# Side-chain replacements in a nanobody against an EthD domain protein

Target, an EthD domain-containing protein from Crucibulum laeve: MPTTIIVLFKRRPGITNEEFINGCNTAVPQFQSMGVFNQGKITRFNKFHVSLEQAKQLSSLKPDVAASSFDAMVELEVNSIQEFIGNFDQSEYLEKVAGAQQKLIDPSSLQVMIGGYDVKFP

Starting nanobody, numbered sequentially along the chain: QVQLVETGGGLVQAGGSLRLSCAASGRTFSKYNMAWFRQAPGTEREFVALIDSGGLTLYADSVKGRFVISRDNDKNMAYLQMNSLKSEDTAIYYCGAKKPGFFVNLTSVGSYSYWGQGTQVTVSS

Predicted starting complex, target first:
């Protein structure tokens, strides 16, 4: 049964939202070059960014909605958490991705949710 | 691998200051995220301050404005300047180190791979 890993985070203090989004887009190919992708241990990868404009529109239309303070989400679908973790090479991550993560992400903000989709409406 | 040694603990009166040092051995210190945690008797080790490999500093609410974390990559040192000390700051202070990682939240004690032996700080009233 496929499992979805969702990682929520805030942008690093001191960078703009534009710098954050552009930096994340530049980092995606580096992350996708990792062996865990080439070995098929990740079956779906999506990146979500909060739209400040759309969040403002929602707040105006429905002011009683509590919005979160996260700036982005990464979504990974895997067939096996054990195989994903076991094939995640920390040295490769350090070489290819960690520098970009350091420049872009608030290291105190990372939170992880793990679960599965129950699709109700296509 | 990294070995860490804390120094600078001791007895100090409330309102006083101490500076803790964390000497690191091993290559690539500049790539490590560094943090100070503390543990009082009967409690779990709690986050105090961090300085990541890029120089970002973050503090626990209880120490913000009183403590300053810094690092010197040329000397393989991390420092914790503790000012305006209070009796509740009494604890063993530990230096921790971690390379950047994908799922790592740097305020979590479980995220750190290397620890020093700790140095005692005692604040008398």

The site on the target combined helical residues (F84, Y93, L94, A98, Q101, Q102), strand residues (I5, V7, V112) and loop residues (R12, P13, F88, D106 to L110). The nanobody approached it with CDR2 and CDR3. All structures and binding effects here were computed, not measured, and are at best reasonable estimates. Each mutant was compared with the baseline, the best design up to that point.

## L106P

With L106P in CDR3, predicted affinity fell sharply. The leucine had rested on target P107 and formed a backbone hydrogen bond with it, whereas the mutant had no reliable pose. Proline lacks both leucine's shape and an amide hydrogen, and either loss may have mattered.

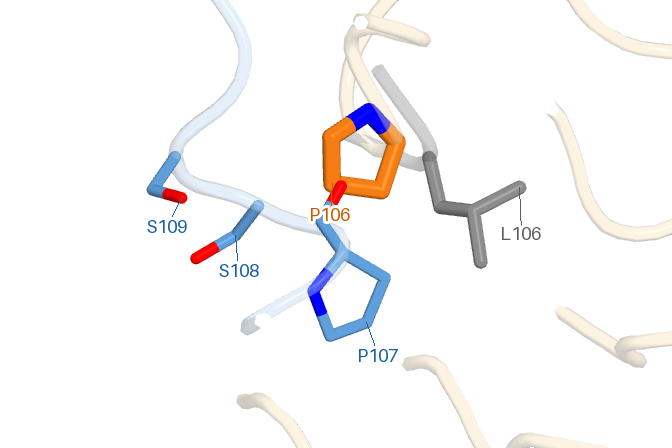
L106P overlaid on the earlier pose by target P107, S108 and S109, with the old side chain gray, the new one orange and the target blue. Dashes in these pictures mark polar contacts in a single prediction; the discussion ignores those that don't recur across predictions.

## S108K

The binder bearing S108K was predicted to outperform the baseline, and replaced it. Neither side chain at this CDR3 position contacted the target steadily. Elsewhere, binder L58 left target S108 and binder K99 left target L94, so the contacts did not explain the gain.

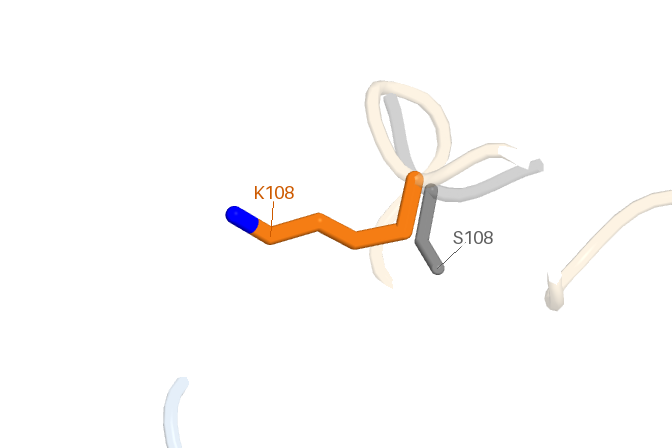
S108K, with no target residue near enough to draw.

## G54K

Relative to the baseline, G54K probably bound better in the model, and it was retained. This CDR2 glycine had only grazed target R12 and Q102. Lysine lay against target Q102, which binder P100 now also reached. The longer side chain plausibly filled space that glycine left empty.

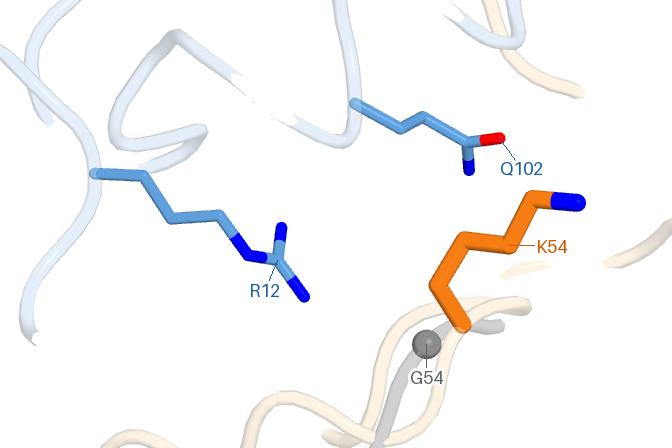
G54K beside target R12 and Q102.

## F102R

Against the target, the F102R mutant was predicted to perform far worse than the baseline. This CDR3 phenylalanine had nestled among target F31, F88 and Y93, its backbone hydrogen bonded to target Q101. Arginine yielded no dependable pose, probably because this nonpolar cluster accommodated a charge poorly.

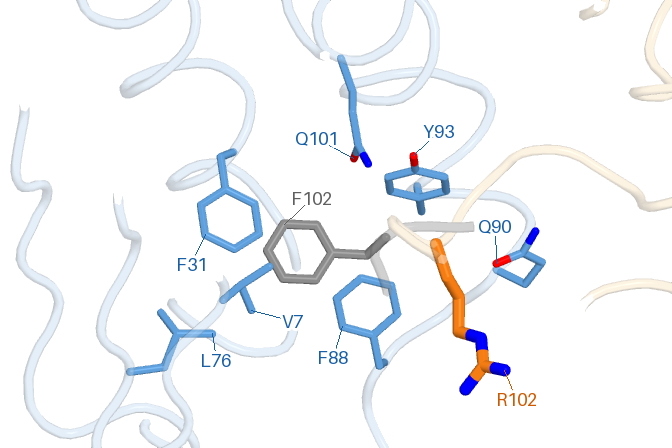
F102R overlaid on the earlier pose near target F31, F88, Y93 and Q101.

## L56V

As a variant of the baseline, L56V was a much weaker predicted binder. The CDR2 leucine had covered target R12, P13 and P107. The mutant docked differently, with valine against target S91, L94 and E95. The shorter side chain may have been unable to span the original patch.

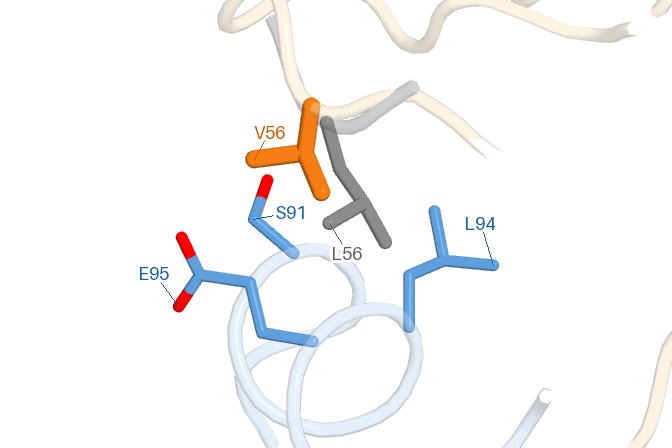
L56V by target S91, L94 and E95, with the old binder overlaid on the new pose.

## L106I

Introducing L106I lowered predicted affinity greatly. Isoleucine kept both the backbone hydrogen bond and the packing with target P107, although binder L56 lost target P13. That small change did not readily explain so large a drop. Together with L106P, it suggested that leucine's particular shape mattered.

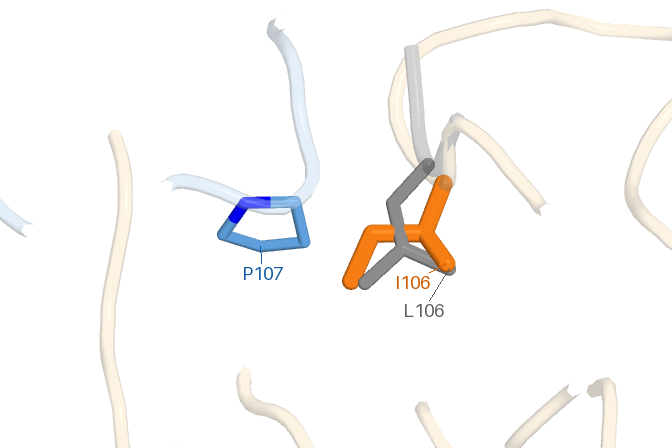
L106I beside target P107.

## S53W

The binder bearing S53W was predicted to perform like the baseline, and was not retained. In CDR2, serine's hydrogen bond to target Q102 gave way to tryptophan packing against target A98 and G99. Binder D52 traded its salt bridge with target R12 for a hydrogen bond to target Q102, while binder L56 and P100 lost target P13 and Q102, respectively. Gains and losses apparently cancelled.

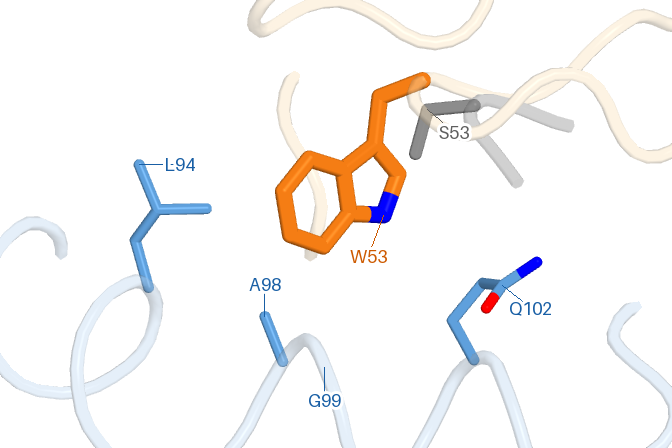
S53W near target L94, A98, G99 and Q102.

## G101L

Relative to the baseline, G101L probably bound far worse, according to the model. The CDR3 glycine had lightly brushed target Q90, Y93 and Q101, and the leucine mutant could not be placed with confidence. A side chain may have crowded the target or disfavored a turn that required glycine.

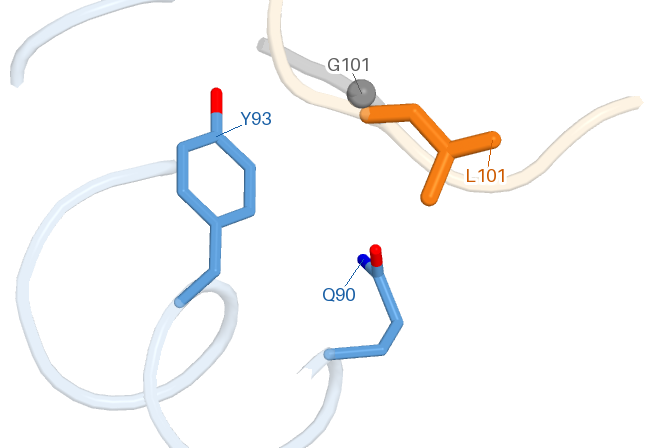
G101L beside target Q90 and Y93.

## L56D

Against the target, the L56D mutant performed far worse than the baseline in the prediction. No credible pose replaced leucine's contacts with target R12, P13 and P107, even though aspartate could in principle pair with arginine. As with valine, the likely deficit was nonpolar reach across this patch.

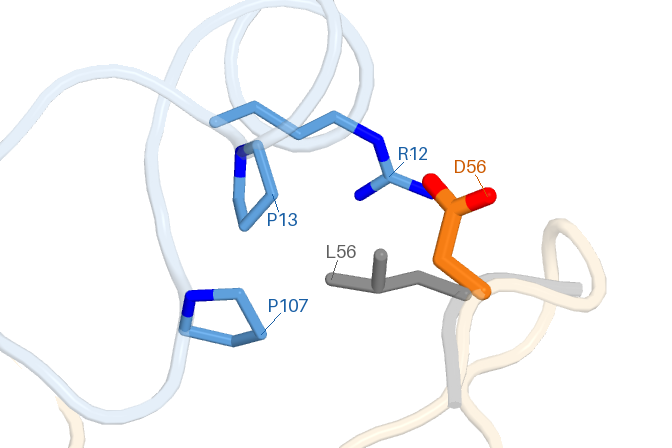
L56D overlaid on the earlier pose by target R12, P13 and P107.

## D52Y

As a variant of the baseline, D52Y was expected to be a much weaker binder. This CDR2 aspartate had formed a salt bridge with target R12, and the mutant's pose was uncertain. Tyrosine removed the charge and added bulk, either of which could have been responsible.

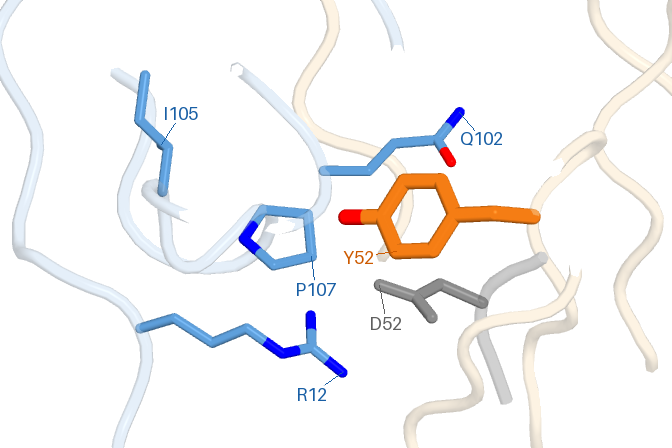
D52Y near target R12, Q102, I105 and P107.

## D52R

With D52R, predicted affinity dropped steeply. The replacement put a positive charge where the salt bridge to target R12 had been, and no reliable pose emerged. Both replacements here were large and non-acidic, suggesting that the position needed small size, negative charge or both.

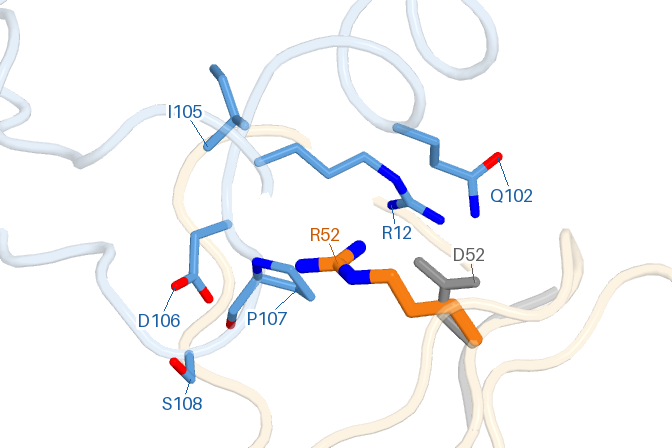
D52R overlaid on the earlier pose near target R12, Q102 and I105 to S108.

## F103I

The binder bearing F103I was predicted to underperform the baseline. This CDR3 phenylalanine had contacted target V7, F84 and V112. Isoleucine kept the valines but lost target F84, which binder F102 picked up. The smaller side chain probably filled this hydrophobic pocket less completely.

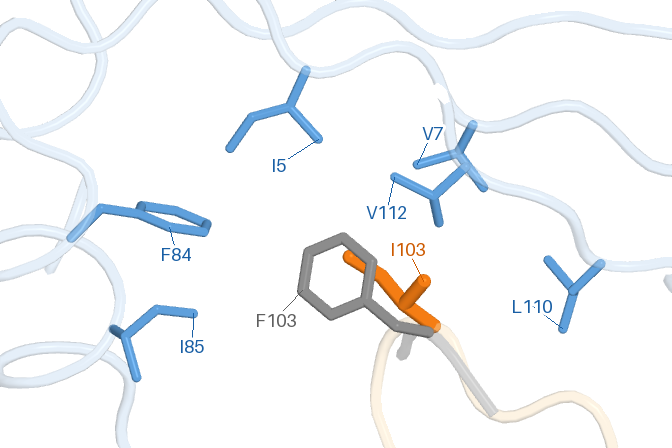
F103I among target I5, V7, F84, I85, L110 and V112.

## T107S

Relative to the baseline, T107S probably bound worse in the model. Like threonine, the CDR3 serine lay against target S108, and it added a hydrogen bond to that residue's backbone. However, binder L56 lost target P13 and binder P100 lost target Q102. Threonine's methyl group may have helped seat the loops.

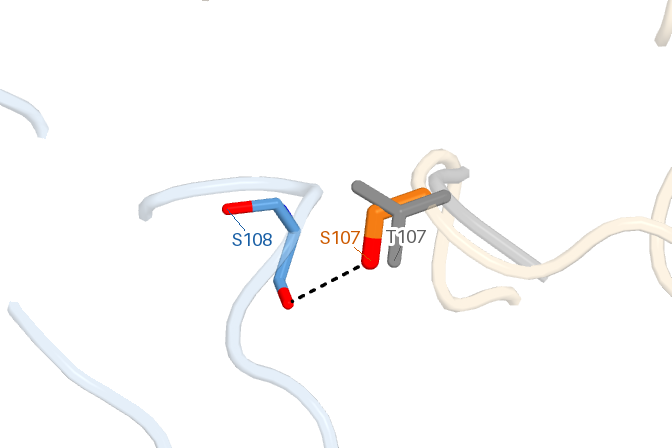
T107S beside target S108.

## L58T+F102L

Against the target, the L58T+F102L mutant was predicted to perform better than the baseline, and both replacements were retained. In CDR2, position 58 shifted from target P107 to target S108. In CDR3, L102 kept phenylalanine's contacts with target F31, F88 and Y93, though not its backbone hydrogen bond to target Q101. The cluster therefore seemed to accept a nonpolar side chain without a ring, but neither replacement could be credited alone.

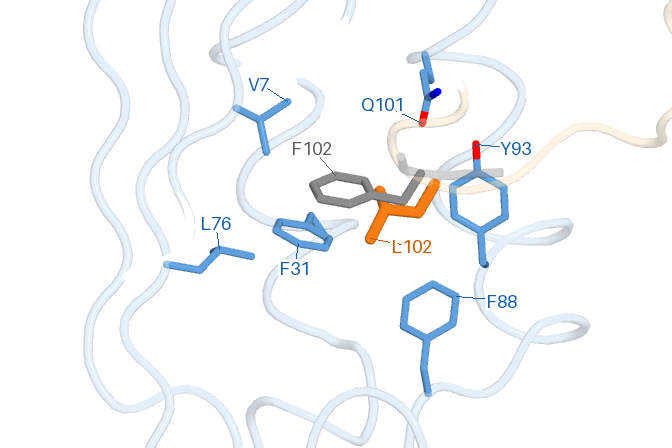
F102L near target V7, F31, F88, Y93 and Q101.

## S53T+N105Y

As a variant of the baseline, S53T+N105Y was a far weaker predicted binder, with no trustworthy pose. Binder S53 had hydrogen bonded to target Q102. Binder N105, in CDR3, had fitted against target S108 and L110 and hydrogen bonded to their backbone. Because position 53 had tolerated tryptophan, losing the asparagine was the likelier cause, although neither replacement was tested alone.

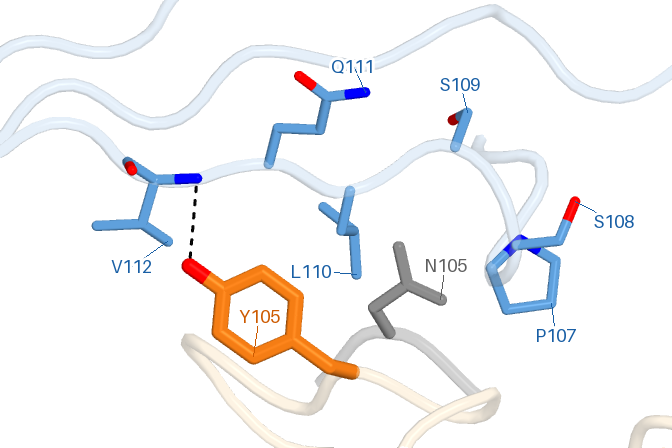
N105Y along target P107 to V112.

## P100M

Putting P100M into CDR3 raised predicted affinity, and the mutant became the baseline. Proline had touched target L94 and Q102, with a backbone hydrogen bond to target Q90. Methionine lay against target Q101 instead, and binder N33 (CDR1) and D52 gained hydrogen bonds to target Q102. The more flexible residue may have let these polar groups settle together.

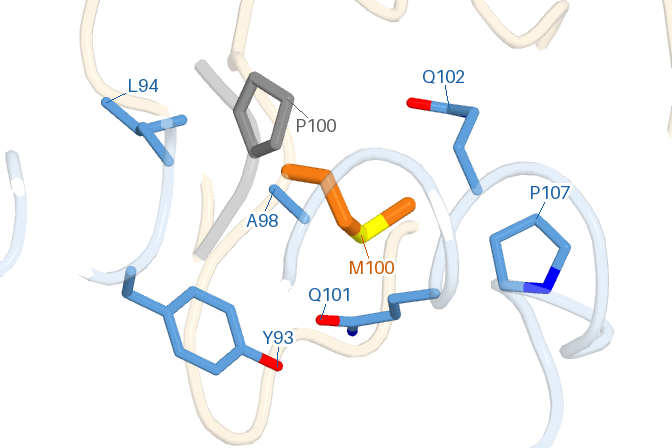
P100M near target Y93, L94, A98, Q101 and Q102.

## G55H

The binder bearing G55H was predicted to match the baseline, and was not retained. Histidine, like the CDR2 glycine before it, only skimmed target R12. The side chain probably pointed toward solvent.

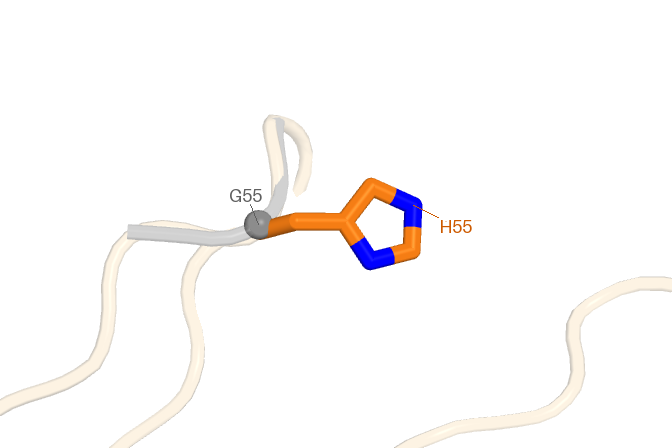
G55H, with no target residue near enough to draw.

## G55R

Relative to the baseline, G55R probably bound about the same in the model, and was not retained. Contact with target R12 remained marginal. Neither the added length nor the charge appeared to matter, consistent with a peripheral position.

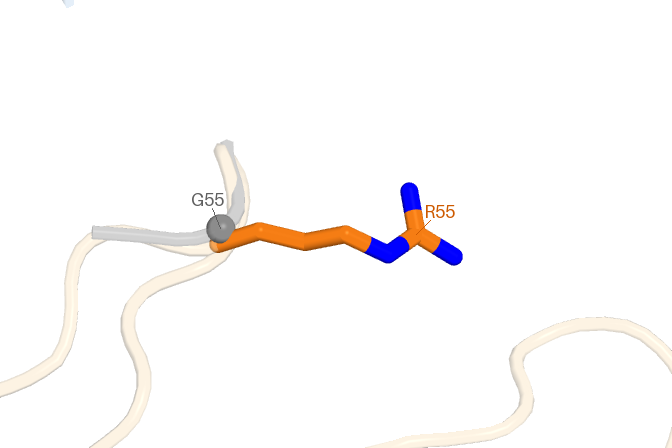
G55R, with no target residue in drawing range.

## Final design

The best design carried G54K+L58T+P100M+F102L+S108K. It was predicted to bind far better than the starting nanobody, with a confidently modelled interface.

Final sequence: QVQLVETGGGLVQAGGSLRLSCAASGRTFSKYNMAWFRQAPGTEREFVALIDSKGLTTYADSVKGRFVISRDNDKNMAYLQMNSLKSEDTAIYYCGAKKMGLFVNLTKVGSYSYWGQGTQVTVSS

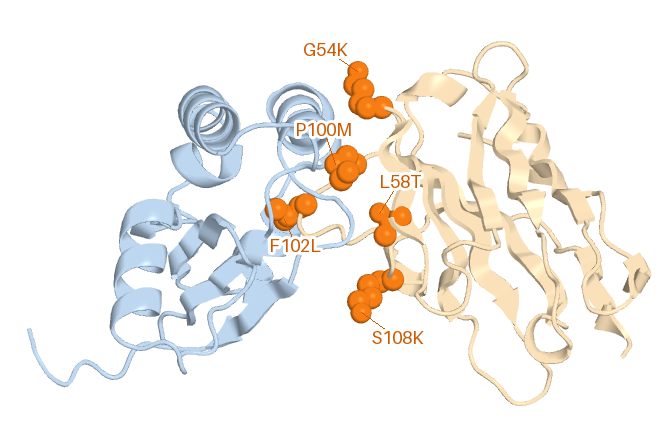
The final complex, with the target pale blue, the binder pale orange and side chains differing from the start as orange spheres.

## What the predictions favored

The predictions favored a hydrophobic CDR3 tip. Binder F103 occupied the pocket of target I5, V7, F84 and V112, where a ring did better than isoleucine. Position 102 accepted phenylalanine or leucine but not arginine, with leucine ending against target F84 and F88. Glycine was preferred to leucine at position 101.

Along the target's P107 to L110 loop, the favored binder residues were leucine at 106, threonine at 107 and probably asparagine at 105 for its hydrogen bonds to the backbone. Near target R12, they were a small acid at 52 and leucine at 56. Target Q102 drew hydrogen bonds from binder N33, D52 and S53 and contact from K54, while binder M100 covered target Q101. Binder position 55 was permissive, and the benefit of K108 remained unexplained.

The models argued against bulk at binder positions 52 and 101, charge at 56 and 102, and proline at 106. Even conservative replacements at 56, 106 and 107 lowered predicted affinity, so exact shape appeared to matter as much as chemical class.